# Side-chain substitutions in a minibinder against a DUF192 domain-containing protein

The target was a DUF192 domain-containing protein.

Target sequence: MTRLVHRHDGNESVLATDVTVADSFLQQARGLMFRSSFPGGSALVFPFDHAAKRTLHMVAVPFDIDALWIRDDRVEHVARLSAWTGIGRGVADTVVELPAGAADSVSEGDVVRLDD

Starting minibinder: DPGEGYTEEQIDKMLKGLVLAYPNSPRAHEIARIFKETKDKKLAIKLVKEFYKNHGQVFPDNQ

Modelled complex:
């Protein structure tokens, strides 16, 4: 069972146990657009072939989220994005969407990765 | 059915988000103008879905 795990200063925790990985398919690449909710314990993970500046928008996403921009398993940027109009940017080889509040303990520089 | 049941206020918020995400896209502005003129909620949702046919929630920074 794939989990999203977090490590800060030697302390480990689980951020999500219901992980969906969005790949190259357009429908999966729409992410949370037009969804009505994002259950606690869920994560939506966008992997990429290389690190680059990645923009995340909230068009047709009617709830706030927490978002992580990750490079080499370390958090480059973390943000709370507002419903409908939120936009976030960061350097990442992986972008993660979490329910609002799920990343409250996550700081830049922390380790966040998928764990089997 | 994604987007079905959106109120006019929710469509306005969605289209505000679209223009903020793509401020230099003539098509994004056209979609917003069409809703302002028609108040056709189903059309607005269809046009936003078509705009994102080849795009996603996360994209390379195109500035």
């Amino acid at each position: 069972m794939t989990r999203l795990v977090h490590r800060h200063d030697g302390n480990e925790s689980v951020l999500a146990t219901d992980v969906t990985v969005a790949d190259s398919f357009l429908q999966q690449a729409r992410g949370l657009m037009f969804r009505s909710s994002f259950p606690g314990g869920s994560a939506l993970v966008f992997p990429f072939d290389h690190a680059a500046k990645r923009t995340l928008h909230m068009v047709a996403v009617p709830f706030d989220i927490d978002a992580l921009w990750i490079r080499d398993d370390r958090v480059e940027h973390v943000a709370r994005l507002s419903a409908w109009t939120g936009i976030g940017r960061g350097v990442a080889d992986t972008v993660v969407e979490l329910p609002a509040g799920a990343a409250d303990s996550v700081s830049e520089g922390d380790v966040v990765r998928l764990d089997d | 059915d994604p987007g079905e049941g959106y109120t006019e206020e929710q469509i306005d918020k969605m289209l505000k988000g679209l223009v903020l995400a793509y401020p230099n896209s003539p098509r994004a502005h056209e979609i917003a103008r069409i809703f302002k003129e028609t108040k056709d909620k189903k059309l607005a949702i269809k046009l936003v879905k078509e705009f994102y046919k080849n795009h996603g929630q996360v994209f390379p920074d195109n500035q």

All structures and changes in binding described here were predicted by computation, and none was measured.

## Design 1

The binder received p.Tyr6Phe in its N-terminal loop and p.Met14Trp in helix 1, and scored far below the starting design. Originally, both residues had rested against target Phe34 and Trp84, with Met14 also reaching target Ala60. The variant could not be placed reliably. A bulky indole may have crowded this hydrophobic patch, but its effect could not be separated from removal of the tyrosine hydroxyl.

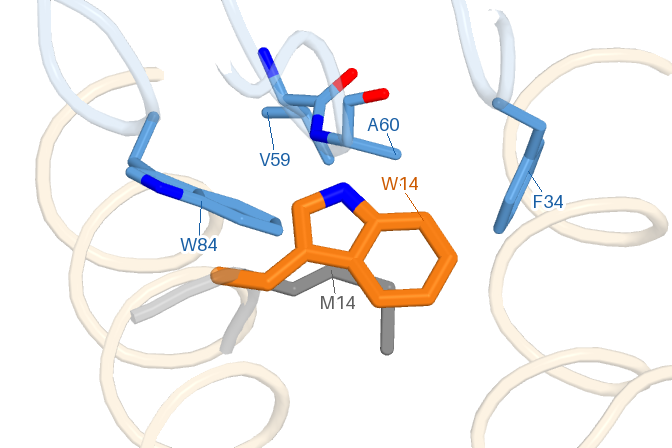
The p.Met14Trp substitution, overlaid on the earlier pose, with the old side chain gray, the new one orange, and target Phe34, Val59, Ala60 and Trp84 blue. Dashes in these pictures mark polar contacts in a single prediction; the text goes by what most predictions agree on, which may be fewer bonds.

## Design 2

With p.Gln57Asn and p.Asp61Thr, on either side of the binder's short strand, the modelled interaction got weaker than in the starting design. Binder Gln57 had packed against target Gly31, Leu56 and His57. The shorter asparagine kept backbone pairing with target His57 and a hydrogen bond to target Glu97, but lost that packing and bonds to the target backbone at Ala29, Leu32 and His57. Binder Thr61 preserved the contacts with target Lys53 and added a hydrogen bond to target Thr55, so reduced reach at position 57 seemed the likelier cause.

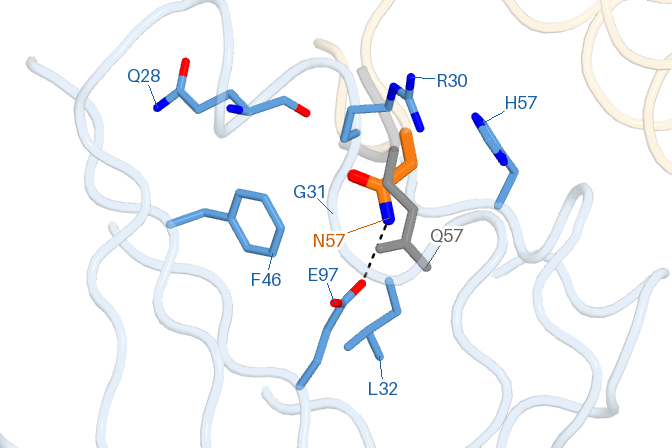
The p.Gln57Asn substitution among target Gly31, Leu32, His57 and Glu97.

## Design 3

Combining p.Tyr6Ile with p.Leu20Val in helix 1 and p.Lys49Leu in helix 3 left the binder far behind the starting design in the prediction. Ile6 kept target Trp84 but lost Phe34, Val20 no longer reached target Thr85, and position 49 moved from target Phe34 to Val59. Binder Pro2, Gln10 and Lys13 also lost their original partners. New contacts appeared elsewhere, suggesting a shift to a less complementary fit.

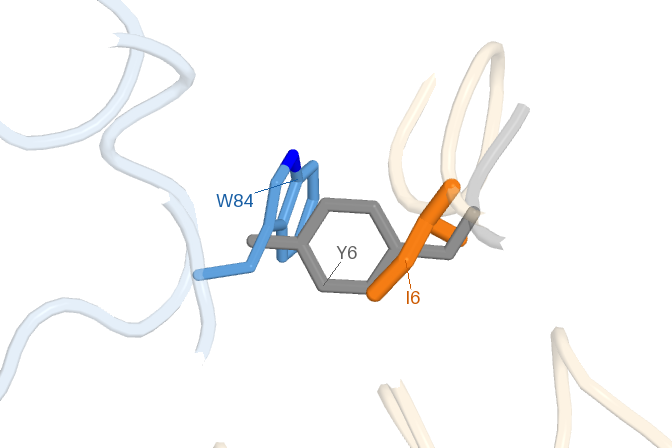
The p.Tyr6Ile substitution beside target Trp84, with the old binder overlaid on the new pose.

## Design 4

Together, p.Gln10Met in helix 1 and p.Tyr22Phe and p.Asn24His in the following loop were predicted to be beneficial, and all were carried forward. Met10 lay against target Trp84, as glutamine had, and its nonpolar thioether plausibly suited the indole better than an amide did. Binder position 22 gave up a marginal contact with target His57, while position 24 had no lasting partner before or after. No substitution was tested alone.

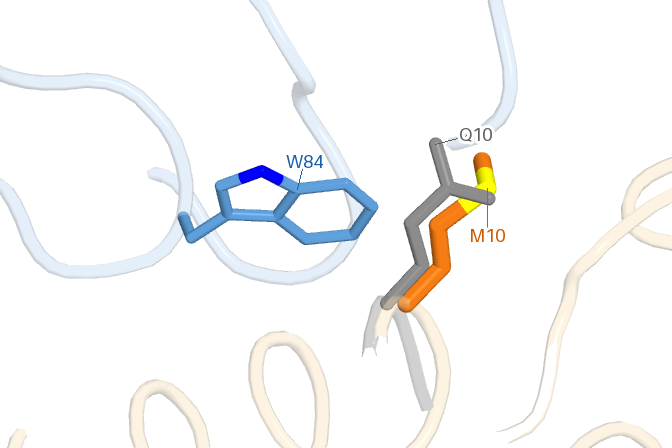
The p.Gln10Met substitution next to target Trp84.

## Design 5

The helix 1 pair p.Gly17Trp and p.Leu20Met was strongly disfavored by the calculation relative to design 4. Binder Gly17 had only grazed target Val59, Trp84 and Thr85, while Leu20 had leaned on that threonine. No dependable pose emerged for the variant. A glycine facing the target can allow a helix to approach closely, and there may have been no room for tryptophan.

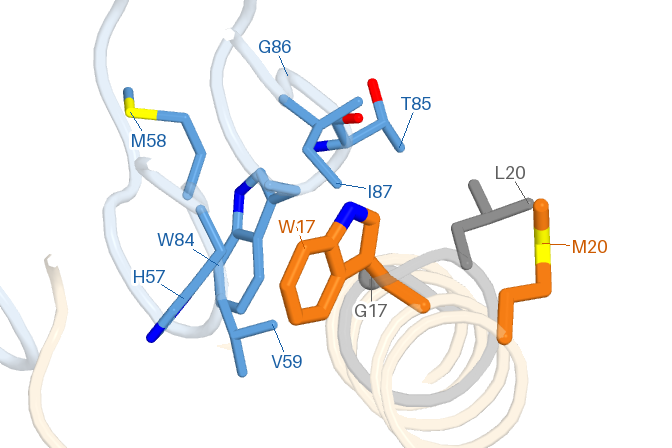
The p.Gly17Trp and p.Leu20Met substitutions with target Val59, Trp84, Thr85 and Ile87.

## Design 6

A design carrying the loop substitutions p.Gly3Trp and p.Gln57His scored far below the best design so far. Trp3 made fuller contact with target Phe34 than glycine had. The binder's new His57 still hydrogen-bonded to target Glu97 and found additional partners, including target Gln28 and Phe46, but lost target Met33 and the bond to the Leu32 backbone. Binder Asp61 also stopped packing against target Lys53. The rigid imidazole may have fitted this site less well than a flexible amide.

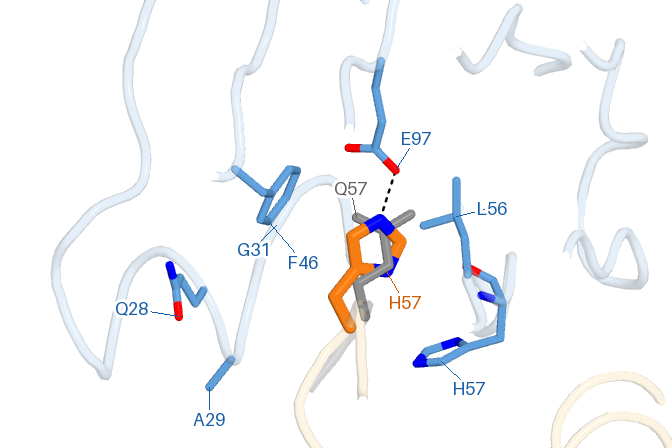
The p.Gln57His substitution amid target Gln28, Ala29, Phe46, His57 and Glu97.

## Design 7

After p.Leu20Arg in helix 1 and p.Phe59Trp in the strand, the binder came out behind design 4 in the prediction. Arg20 lay against target Ile87 instead of Thr85. Trp59 maintained backbone pairing with target Thr55, but lost the packing that phenylalanine had made against target Thr55 and His57. The larger ring apparently could not settle there, although either substitution could have contributed.

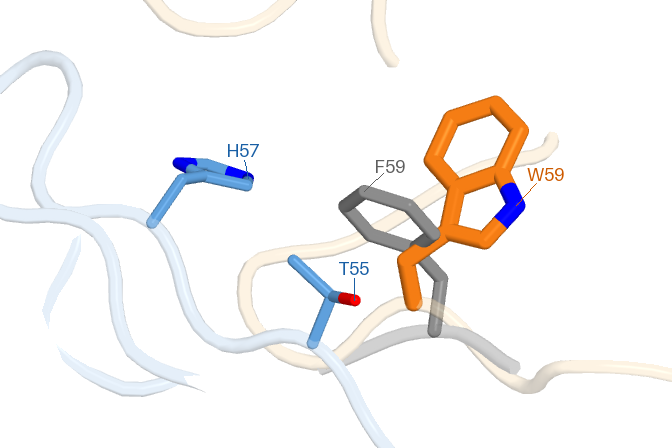
The p.Phe59Trp substitution near target Thr55 and His57.

## Design 8

The modelled interaction got stronger with p.Gly3Ile and p.Gly56Asn, making this the best design so far. Both put side chains on binder loops close to the target. Ile3 turned a glancing contact with target Phe34 into packing, although binder Tyr6 lost its hold on that ring. Asn56 retained the backbone hydrogen bond to target His57 and newly met target Gln28 and Ala29. Extra buried surface at either site could account for the gain.

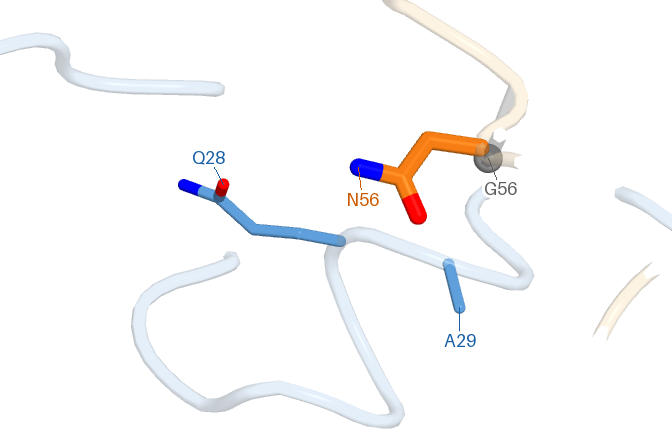
The p.Gly56Asn substitution alongside target Gln28 and Ala29.

## Design 9

In helix 1, p.Lys13Ile and p.Ala21Phe were jointly predicted to be highly deleterious relative to design 8. Binder Lys13 had lain against target Trp84, and Ala21 against target His57. The variant's position was too uncertain for contacts to be assigned. Since a methyl group already reached the target from position 21, crowding by a phenyl ring was a reasonable but unproven explanation.

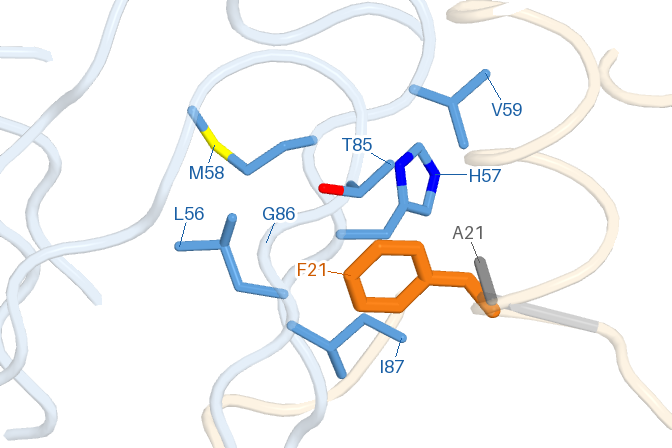
The p.Ala21Phe substitution, overlaid on the earlier pose, with target His57, Val59, Thr85 and Ile87.

## Design 10

Pairing p.Gly17Ser with p.Phe59Asn gave a design that scored far below design 8. Ser17 gained packing with target Val59 and a hydrogen bond to the backbone of target Trp84, yet its helix neighbours Met14 and Lys16 lost target Trp84 and Thr85, respectively. Even a small side chain may therefore have displaced the helix. In the strand, Asn59 kept its backbone pairing but no longer covered target Thr55 and His57.

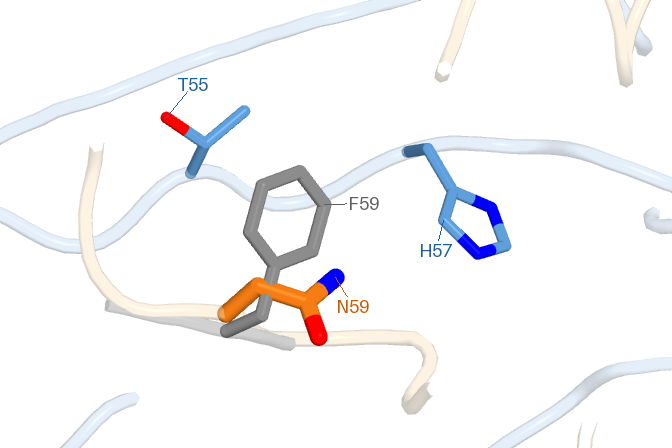
The p.Phe59Asn substitution beside target Thr55 and His57.

## Design 11

The combination of p.Glu37Lys in helix 2 and p.Tyr52Phe in helix 3 was favored by the calculation over design 8, and both were retained. Phe52 kept the ring contacts with target Met33, His57 and Val59 while giving up the hydrogen bond to that histidine. The bond may not have repaid the cost of taking a hydroxyl out of water. Binder position 37 had no persistent partner in either form, so contacts did not explain any effect of its charge reversal.

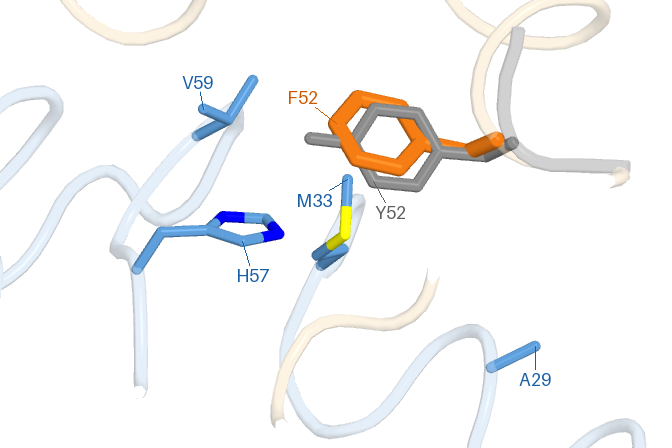
The p.Tyr52Phe substitution among target Ala29, Met33, His57 and Val59.

## Design 12

With p.Tyr6Arg and the reversion p.Phe22Tyr, the binder came out behind in the prediction. In the best design so far, Tyr6 had hydrogen-bonded to the backbone of target Ala60 and packed against target Trp84. Arginine merely brushed target Phe34 and Trp84, and binder Val48 also lost contact with Phe34. Either ring at binder position 22 touched target His57, which pointed to position 6 as the more probable source of the loss.

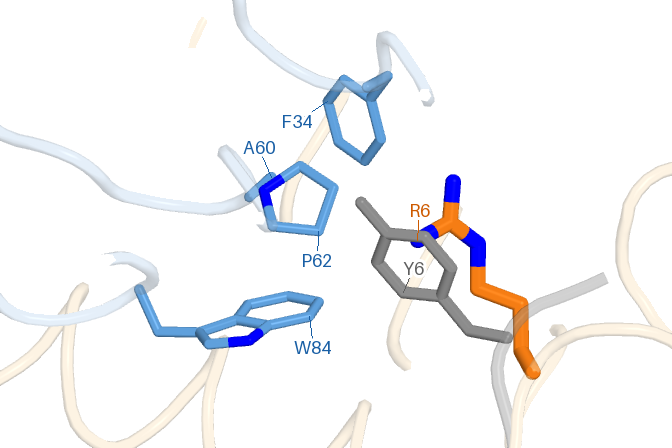
The p.Tyr6Arg substitution with target Phe34, Ala60, Pro62 and Trp84.

## Design 13

Introducing p.Lys13Phe, p.Phe52Tyr and p.Phe59Tyr made the modelled interaction much weaker than in design 11. The binder adopted a different pose: position 13 moved from target Trp84 to His57, position 52 left target Met33, His57 and Val59 for Phe34, and position 59 abandoned its pairing with target Thr55 for contact with Trp84. So extensive a rearrangement revealed little about how each substitution suited its original site.

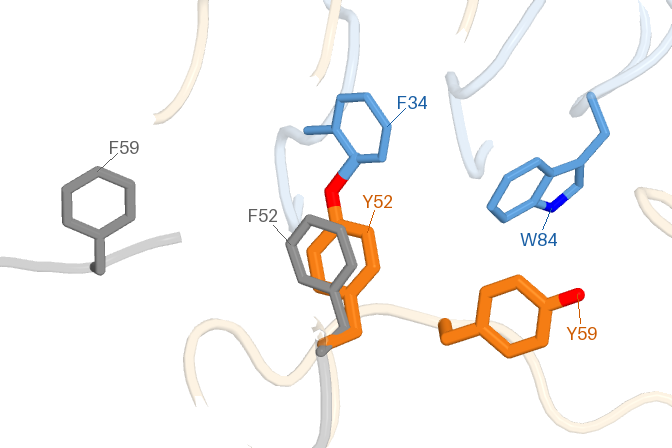
The p.Phe59Tyr and p.Phe52Tyr substitutions with target Phe34 and Trp84, the old binder overlaid on the new pose.

## Design 14

The set p.Phe22Leu, p.Phe52Pro and p.Phe59Tyr scored far below the best design so far. Tyr59 reproduced the phenylalanine's contacts, whereas Leu22 lost target His57 and Pro52 lost target Met33, His57 and Val59. Binder Pro2 and Asn56 also parted from target Ser36 and Gln28, respectively. Proline was the leading suspect, since it removed a well-packed ring and, lacking a backbone NH, could have distorted helix 3.

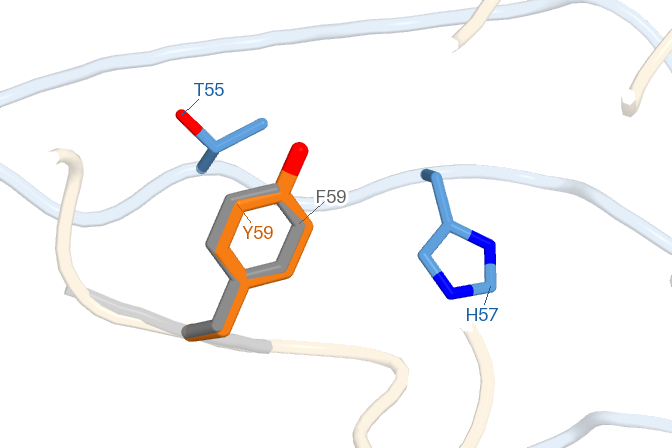
The p.Phe59Tyr substitution next to target Thr55 and His57.

## Design 15

Against design 11, the calculation strongly disfavored p.Tyr6Ile, p.Phe59Leu and p.Asp61Leu together. Leu59 preserved the strand contacts, but Ile6 disengaged from target Ala60 and Trp84. Leu61 lost the aspartate's backbone pairing and packing with target Lys53, along with its hydrogen bond to target Thr55, suggesting a poor match to this polar edge. Elsewhere, binder Pro2 and Gln57 lost target Ser36 and Ala29, respectively, and binder Lys49 approached target Arg30, a potentially repulsive arrangement.

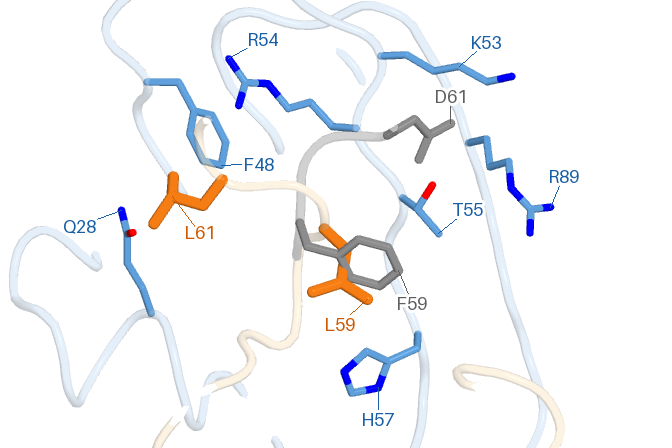
The p.Phe59Leu and p.Asp61Leu substitutions near target Lys53, Arg54, Thr55 and His57.

## Design 16

The substitutions p.Tyr6Gln and p.Phe59Gln put the binder far behind design 11 in the prediction. Gln6 made no stable contact in place of those with target Ala60 and Trp84, and Gln59 kept only its backbone pairing with target Thr55. Binder Val48 also lost target Phe34, and Asp61 its hydrogen bond to target Thr55. Flexible amides seemed poor replacements for the broad nonpolar faces of these rings.

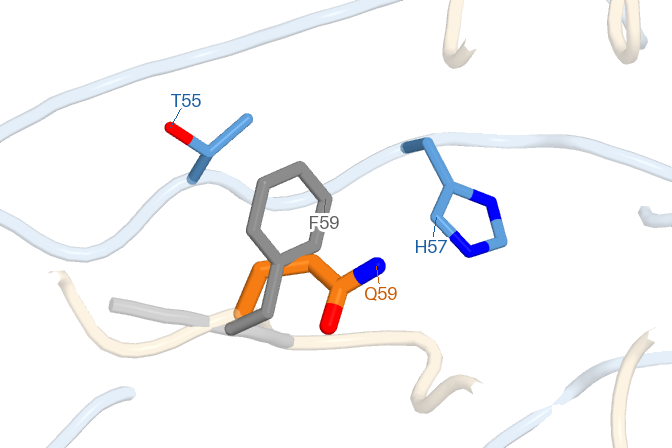
The p.Phe59Gln substitution alongside target Thr55 and His57.

## Design 17

Applied together, p.Ala21Asp in helix 1 and p.Val58Leu in the strand were predicted to be strongly deleterious relative to design 11. Asp21 moved from target His57 to Val59 and Ile87, nonpolar surroundings that probably suited a carboxylate poorly. Leu58 kept the valine's contacts with target Phe46, Phe48, Leu56 and Val95 and added Arg54. Binder Pro2, Lys16 and Gln57 lost target Ser36, Thr85 and Ala29, respectively, so the new charge or the extra bulk may have disturbed the wider fit.

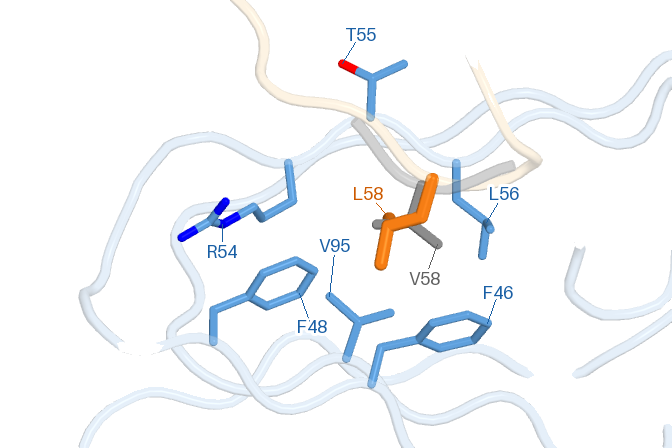
The p.Val58Leu substitution among target Phe46, Phe48, Arg54, Leu56 and Val95.

## The resulting binder and the target's preferences

Design 11 was the best overall and came out far ahead of the starting design in the prediction. It carried p.Gly3Ile, p.Gln10Met, p.Tyr22Phe, p.Asn24His, p.Glu37Lys, p.Tyr52Phe and p.Gly56Asn.

Final sequence: DPIEGYTEEMIDKMLKGLVLAFPHSPRAHEIARIFKKTKDKKLAIKLVKEFFKNHNQVFPDNQ

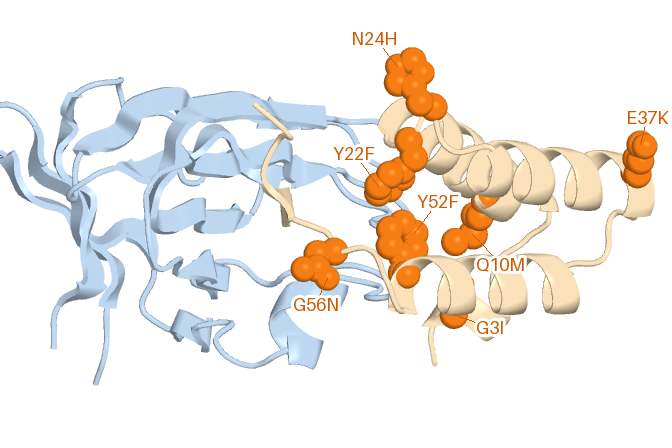
The whole final complex, with the target pale blue, the binder pale orange and side chains that differ from the start as orange spheres.

Because substitutions always came in groups, preferences at single positions remained inferences. The predictions favored a binder segment paired by its backbone with target Lys53, Thr55 and His57. Along it, binder Asn56 added packing, Gln57 supplied a long amide reaching target Leu32 and Glu97, Val58 occupied a hydrophobic patch, Phe59 covered the target strand, and Asp61 held the polar end.

They also favored nonpolar contact with target Phe34 and Trp84, supplied by binder residues including Ile3, Met10 and Met14, with Tyr6 offering both a ring and a hydrogen bond. Binder Phe52 provided an aromatic face for target Met33, His57 and Val59, while small Gly17 and Ala21 appeared to let helix 1 lie close.

The calculation disfavored designs that added bulk at binder position 17, bulk or charge at 21, or proline at 52, as well as every design replacing Tyr6, Gln57 or Phe59. It favored modest additions of packing around the existing interface, with the strand pairing left intact.